Student: The target is a helix-turn-helix domain protein from Planctomycetia: MFEKHGFGGQLRKARLNQGYSLRTFAKMIDVSSTYLSQVEQQKFPPVTASRAARIAEILGDDPDFWIGLADRIPEDLEPIIRRHPTTMPALIRVAGQLSDDELVDAISDVQARCNGSHALVGGEPK

The starting binder is a nanobody, numbered sequentially along its chain: DVQLVESGGGLVQPGGSLRLSCAASESGYLRGITAWYRQGPGEQRELVAVIFPDGRTSYADSVKGRFTISRDNAKNMVYLLMSNLRPEDTAVYYCNRLAGSPWGQGTQVTVSS

Modelled complex:
Amino acid sequence: MFEKHGFGGQLRKARLNQGYSLRTFAKMIDVSSTYLSQVEQQKFPPVTASRAARIAEILGDDPDFWIGLADRIPEDLEPIIRRHPTTMPALIRVAGQLSDDELVDAISDVQARCNGSHALVGGEPK
Amino acid sequence: DVQLVESGGGLVQPGGSLRLSCAASESGYLRGITAWYRQGPGEQRELVAVIFPDGRTSYADSVKGRFTISRDNAKNMVYLLMSNLRPEDTAVYYCNRLAGSPWGQGTQVTVSS
């Protein structure tokens, strides 16, 4: 019985829903059919972040969802944090206390601030 | 870059309804946290409605009970059903994933008697 909530179970369900055979899908993500079978049966750990992103691409799905389900962090976040090595971790720690709804509002506020800074701060035009 | 196309806007009387549609050039772009925004004349773009990957939705207070965001994954489309429209709903409406960067041209909604 496949576990519906784990990476492997959800991968198998999504693959089958789109009509991909195990062999075809394994080739598309550059792994063996045996390896993919073991991942889907949850006998092997979830794939890497880059492979999870590739899986999402093939499925026409959100890469952040599949990367998160694989218990990884999207690879594009590391350089962002490195550019702001004290303030970005502090921001993440504070924001991590918020609910999803509160995070959505916070993101909207940040976006508005970015637009205002570009357009208004310092008197510089866009 | 992804291309976003909003459609379904128009001129409508107060109390009327419209259904907006959103398409993206990249498959899967709208399967993440996706939102409708609006921008009135001289105003900042504001968040109107959000749909999460699990189907949960959230709305700005000003539109709760009147607007419904939905997603059709088979068609890769996101919709905004707007009911009981008011003059203050007049704006250009845009869709994007949350924190998305390139914007479409939007679709104009004008509510006027």

Tutor: Every structure here, and every gain, loss or lack of change, is computed rather than measured.

Student: With the mutations F52Y/S101N, would the binder hold the target more firmly?

Tutor: Yes, it is predicted to, and this becomes the running best. Y52 keeps the ring's packing against target D100 and V104, and adds hydrogen bonds to target D101 and the backbone of D100 and D101. Binder N101 only grazes the target, while binder R31 gains a salt bridge to target D61. The new hydroxyl plausibly helps, though neither mutation is tested alone.

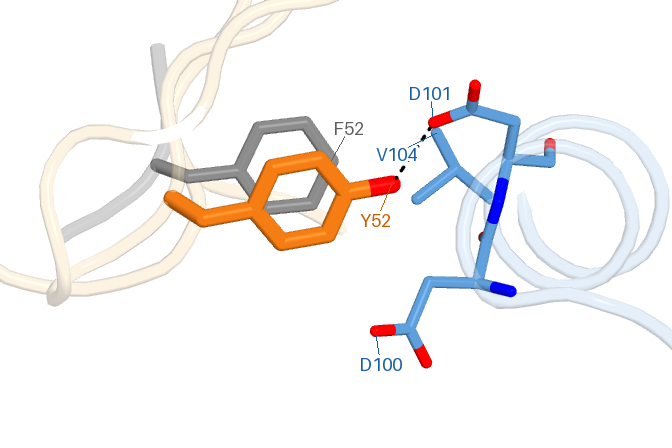
F52Y beside target D100, D101 and V104, with the old side chain gray, the new one orange and target residues blue. Each close-up shows one of several predicted models, with close polar atoms joined by dashes; the description keeps to bonds found in a majority of the models.

Student: How would Y52K/S58G change the interaction?

Tutor: It is predicted to weaken it. K52 forms a salt bridge with target D101 but gives up the tyrosine's packing and hydrogen bonds, and G58 loses the serine's hydrogen bond to that aspartate. A matching charge apparently cannot cover those losses.

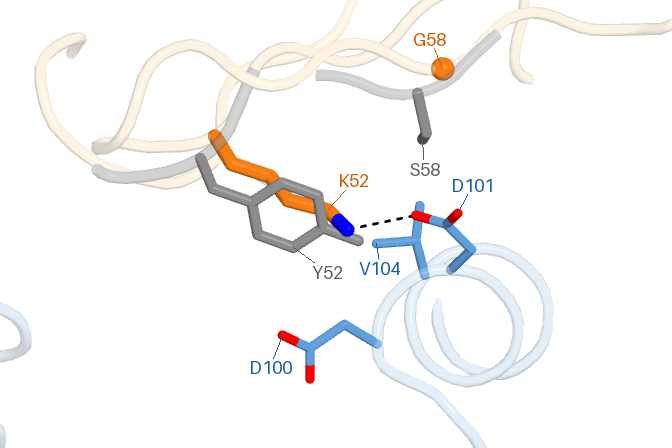
Y52K/S58G with target D100, D101 and V104.

Student: Is G28I/N101L beneficial, detrimental or neutral?

Tutor: Detrimental, by prediction. Position 28 loses its light contact with target G60, and position 101 those with target Q111 and N115. The binder shifts, trading its G100 backbone hydrogen bond to Q111 for others. Neither hydrophobic side chain finds a lasting partner.

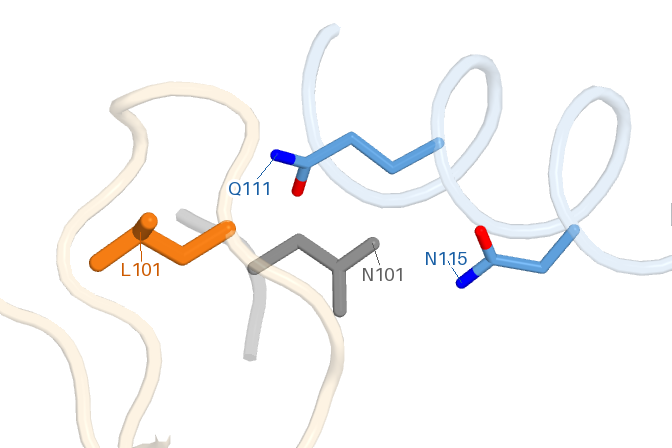
N101L with target Q111 and N115.

Student: Would Y52R/A99Q give a firmer hold?

Tutor: No, a looser one is expected. R52 makes salt bridges with target D100 and D101 but no longer rests against V104, while binder Q99, like the alanine, only skims the target. As with lysine, charge seems a poor substitute for the ring.

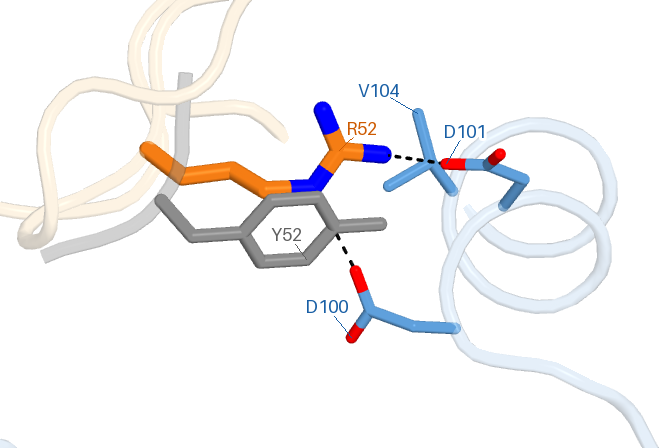
Y52R with target D100, D101 and V104.

Student: What would G28L/G100T do to binding?

Tutor: It would weaken it, as modelled. L28 settles against target G60, and T100 keeps the backbone hydrogen bond to target Q111. These contacts don't explain the decline.

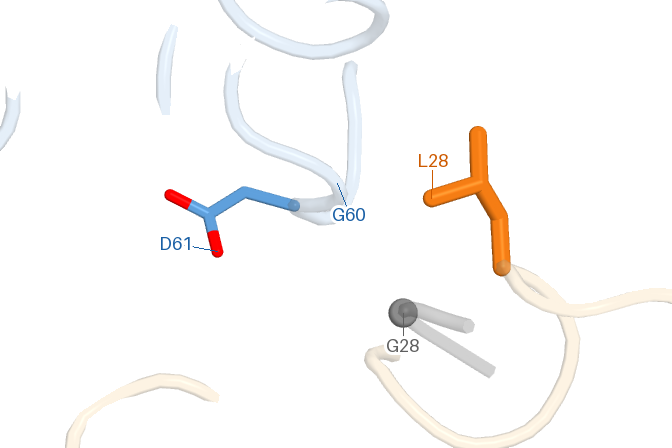
G28L with target G60 and D61.

Student: Which label fits R31I/P53M?

Tutor: Strongly detrimental in the prediction. In the running best, binder R31 forms a salt bridge with target D61, and binder P53 lies against target F65. The variant cannot be placed reliably, so its contacts are unknown, but isoleucine has no charge to offer D61.

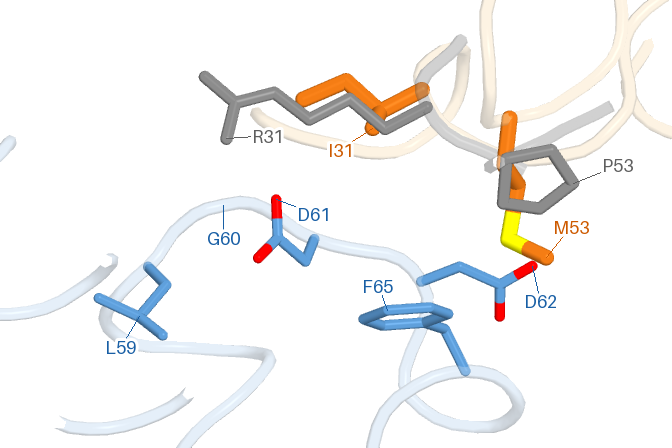
R31I/P53M with target L59, G60, D61, D62 and F65.

Student: Would the binder hold on more tightly with G28F/Y29F?

Tutor: No, the predicted hold is about the same, and the running best stays. F28 gains a backbone-to-backbone hydrogen bond with target G60 and leans on D61, with no evident net benefit. Binder position 29 has no stable contact with either ring.

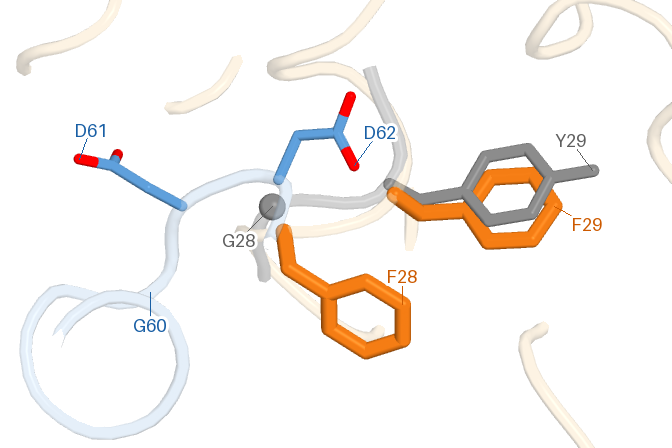
G28F/Y29F with target G60, D61 and D62.

Student: How would G28K/G32K affect the interaction?

Tutor: It is expected to weaken it greatly. K28 reaches target G60 and the backbone of E57, and K32 presses on target D62, which the glycine only brushes. But the binder shifts: its R31 loses target D61, and its Y52 loses the bond to target D101's backbone. The new contacts may come at the cost of better ones.

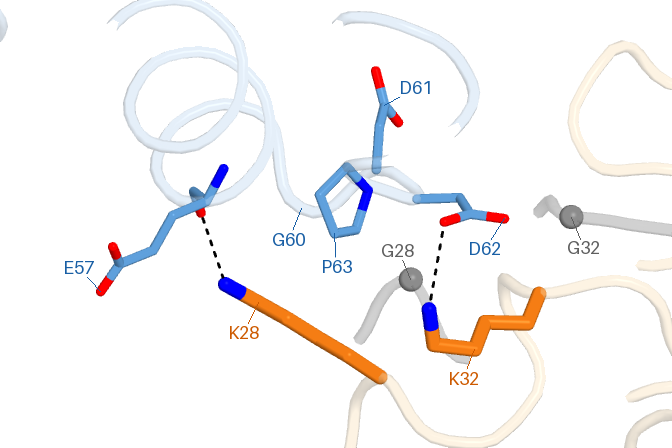
G28K/G32K with target E57, G60, D61, D62 and P63.

Student: How would you label G28H/Y52Q?

Tutor: As strongly detrimental, going by the prediction. H28 packs against target G60 and D61, but Q52 keeps none of the tyrosine's contacts, and binder S58 and G100 lose their hydrogen bonds. A flexible polar side chain seems unable to replace the ring.

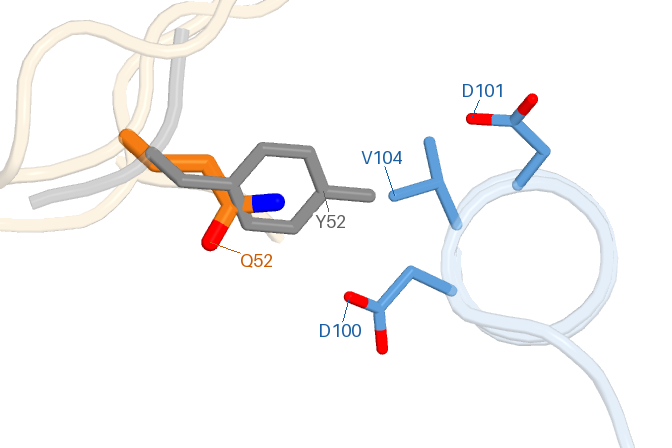
Y52Q with target D100, D101 and V104.

Student: Would V50M/N101K make the grip firmer?

Tutor: No, the computed grip is far weaker. Beforehand, binder V50 lightly touches target V104, and binder N101 grazes target Q111 and N115. Methionine might crowd the interface, but with no dependable placement for the variant, the cause stays open.

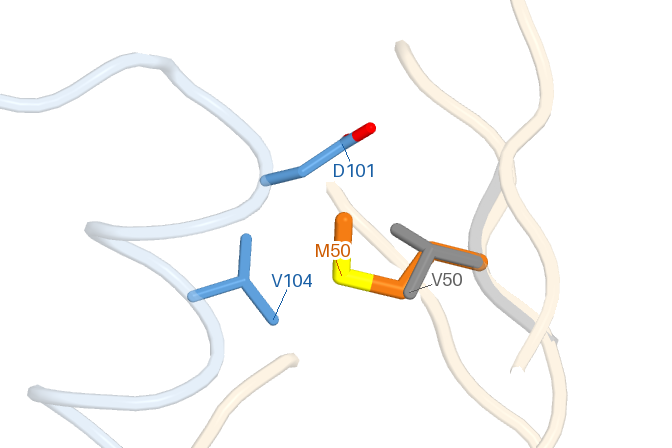
V50M with target D101 and V104, the variant overlaid on the earlier design's pose.

Student: How would S27R/L98M change the interaction?

Tutor: It is predicted to strengthen it, and both mutations join the running best. Where serine only brushes target G60, R27 packs against it and hydrogen-bonds to target Q18 and the backbone of I58. M98 covers the same hydrophobic pair as leucine, target V104 and I107. Arginine's long reach and hydrogen-bond donors look the likelier cause, though the trial doesn't separate the two.

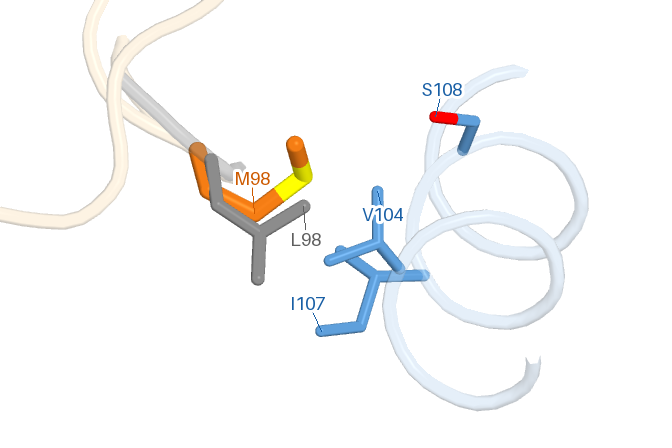
L98M with target V104, I107 and S108.

Student: Beneficial, detrimental or neutral for G32I/G100A?

Tutor: The prediction is strongly detrimental. In the running best, binder G32 sits lightly against target D62, and binder G100 bonds to target Q111 through its backbone. No trustworthy arrangement emerges for the variant. Glycine allows close approaches and unusual backbone angles, which either loop may need.

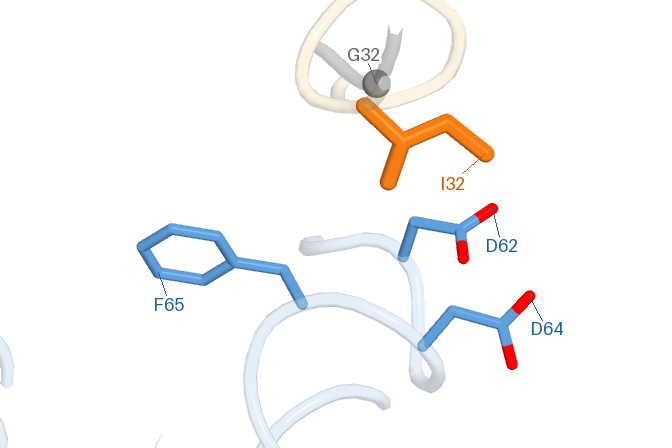
G32I with target D62, D64 and F65.

Student: With R31K/G32K, would the binder hold more firmly?

Tutor: No, far less firmly, as modelled. K31 keeps the salt bridge to target D61 and the hydrogen bond to G60's backbone, its packing moving from D61 to G60. K32 again lies against target D62. So much survives that the contacts don't account for the size of the drop.

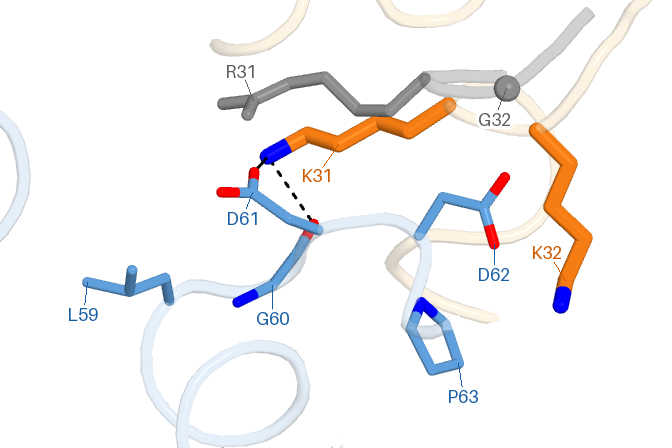
R31K/G32K with target L59 through P63.

Student: What would G32N/Y52R do to the interaction?

Tutor: A large weakening is predicted. N32 hydrogen-bonds to target D62 and D64, and R52 pairs with target D100 and D101. However, the tyrosine's packing is gone, and binder R27 loses its bond to target I58. New polar contacts need not pay, since the groups involved must shed water to make them.

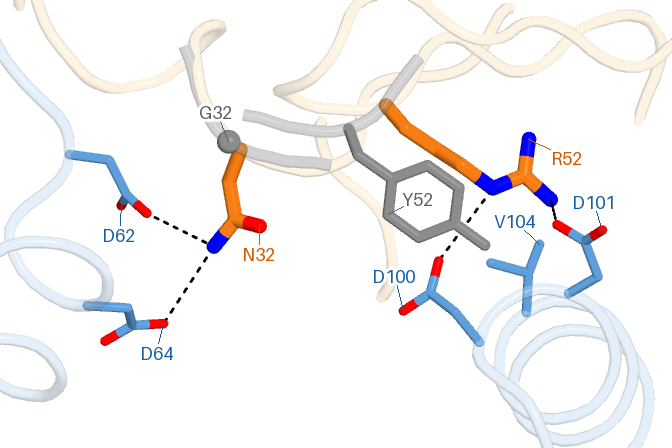
G32N/Y52R with target D62, D64, D100, D101 and V104.

Student: Which label goes to G32K/S58E?

Tutor: Detrimental, with a large predicted loss. The original residues only graze target D62 and D101, respectively, and the variant's position is too uncertain to read contacts from. Glutamate could repel D101, but G32K also appears in other large losses without it.

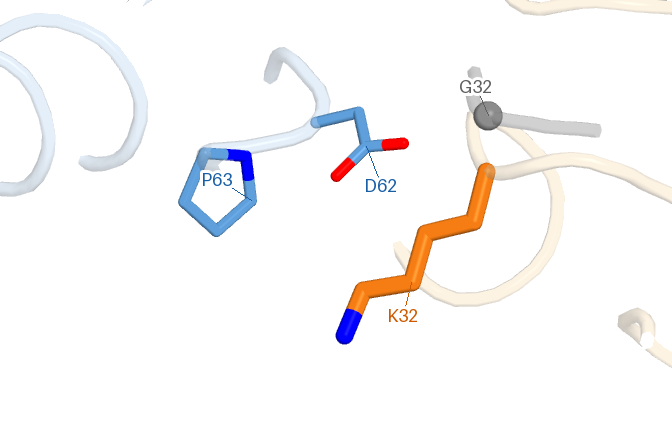
G32K with target D62 and P63.

Student: Would G32Y/G100A tighten the hold?

Tutor: No, it is expected to loosen it greatly. Y32 rests on target D62 and P63, but A100 loses the backbone bond to target Q111, and binder R27 stops packing against target G60. Every replacement of binder G32 accompanies a large loss, suggesting little tolerance for a side chain, though each comes with a second mutation.

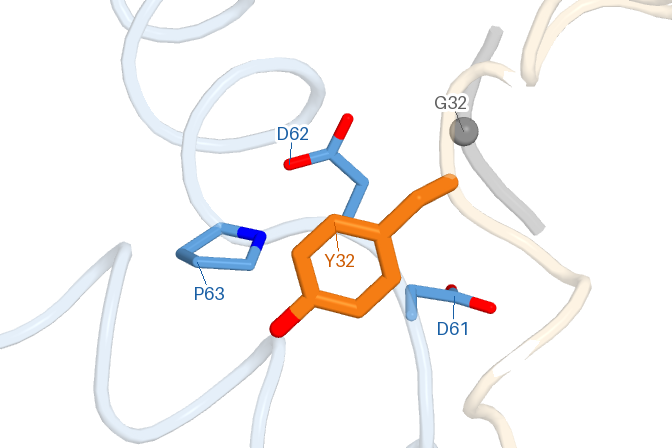
G32Y with target D61, D62 and P63.

Student: How would R27V/G100N change binding?

Tutor: It would weaken it, according to the prediction. Short, nonpolar V27 loses the arginine's contacts with target Q18, I58 and G60, and N100 merely brushes target Q111 instead of bonding to it. New hydrogen bonds from binder R31 and Y37 apparently don't compensate.

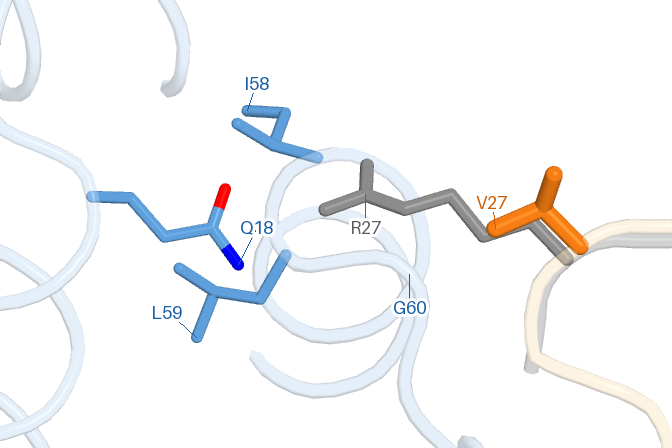
R27V with target Q18, I58, L59 and G60.

Student: Which design is best overall?

Tutor: The one carrying S27R/F52Y/L98M/S101N. It is predicted to be far better than the start, with moderate confidence in its modelled interface. Its sequence is: DVQLVESGGGLVQPGGSLRLSCAASERGYLRGITAWYRQGPGEQRELVAVIYPDGRTSYADSVKGRFTISRDNAKNMVYLLMSNLRPEDTAVYYCNRMAGNPWGQGTQVTVSS

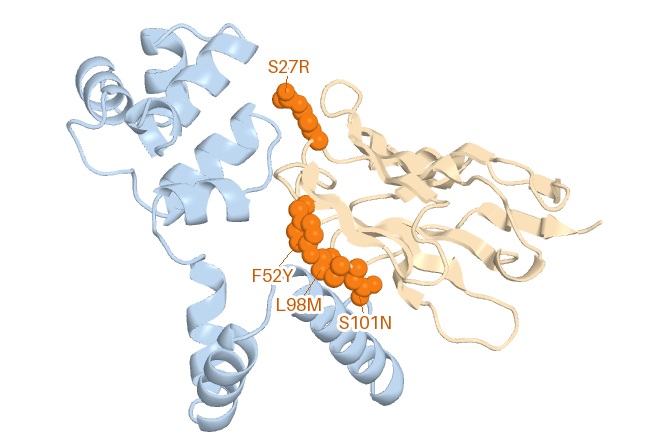
The whole final complex, with the target pale blue, the binder pale orange and side chains that differ from the start as orange spheres.

Student: So what does this target want from a binder?

Tutor: Along the target helix bearing D100, D101, V104 and I107, the predictions favor packing combined with polar bonds. That means tyrosine at binder position 52, with hydrophobic V50 and M98 against the helix and R56 pairing with target D100. Binder G100 adds a backbone hydrogen bond to target Q111. Around the target's G60 and D61 loop, they favor arginines at binder positions 27 and 31, the first for hydrogen bonds and the second also for a salt bridge.

They disfavor trading binder Y52 for lysine, arginine or glutamine, putting nonpolar residues in place of R27 or R31, and adding side chains at G100 or especially G32. Larger residues at binder position 28 show no benefit. Because the mutations come in pairs, each of these single-position preferences remains an inference.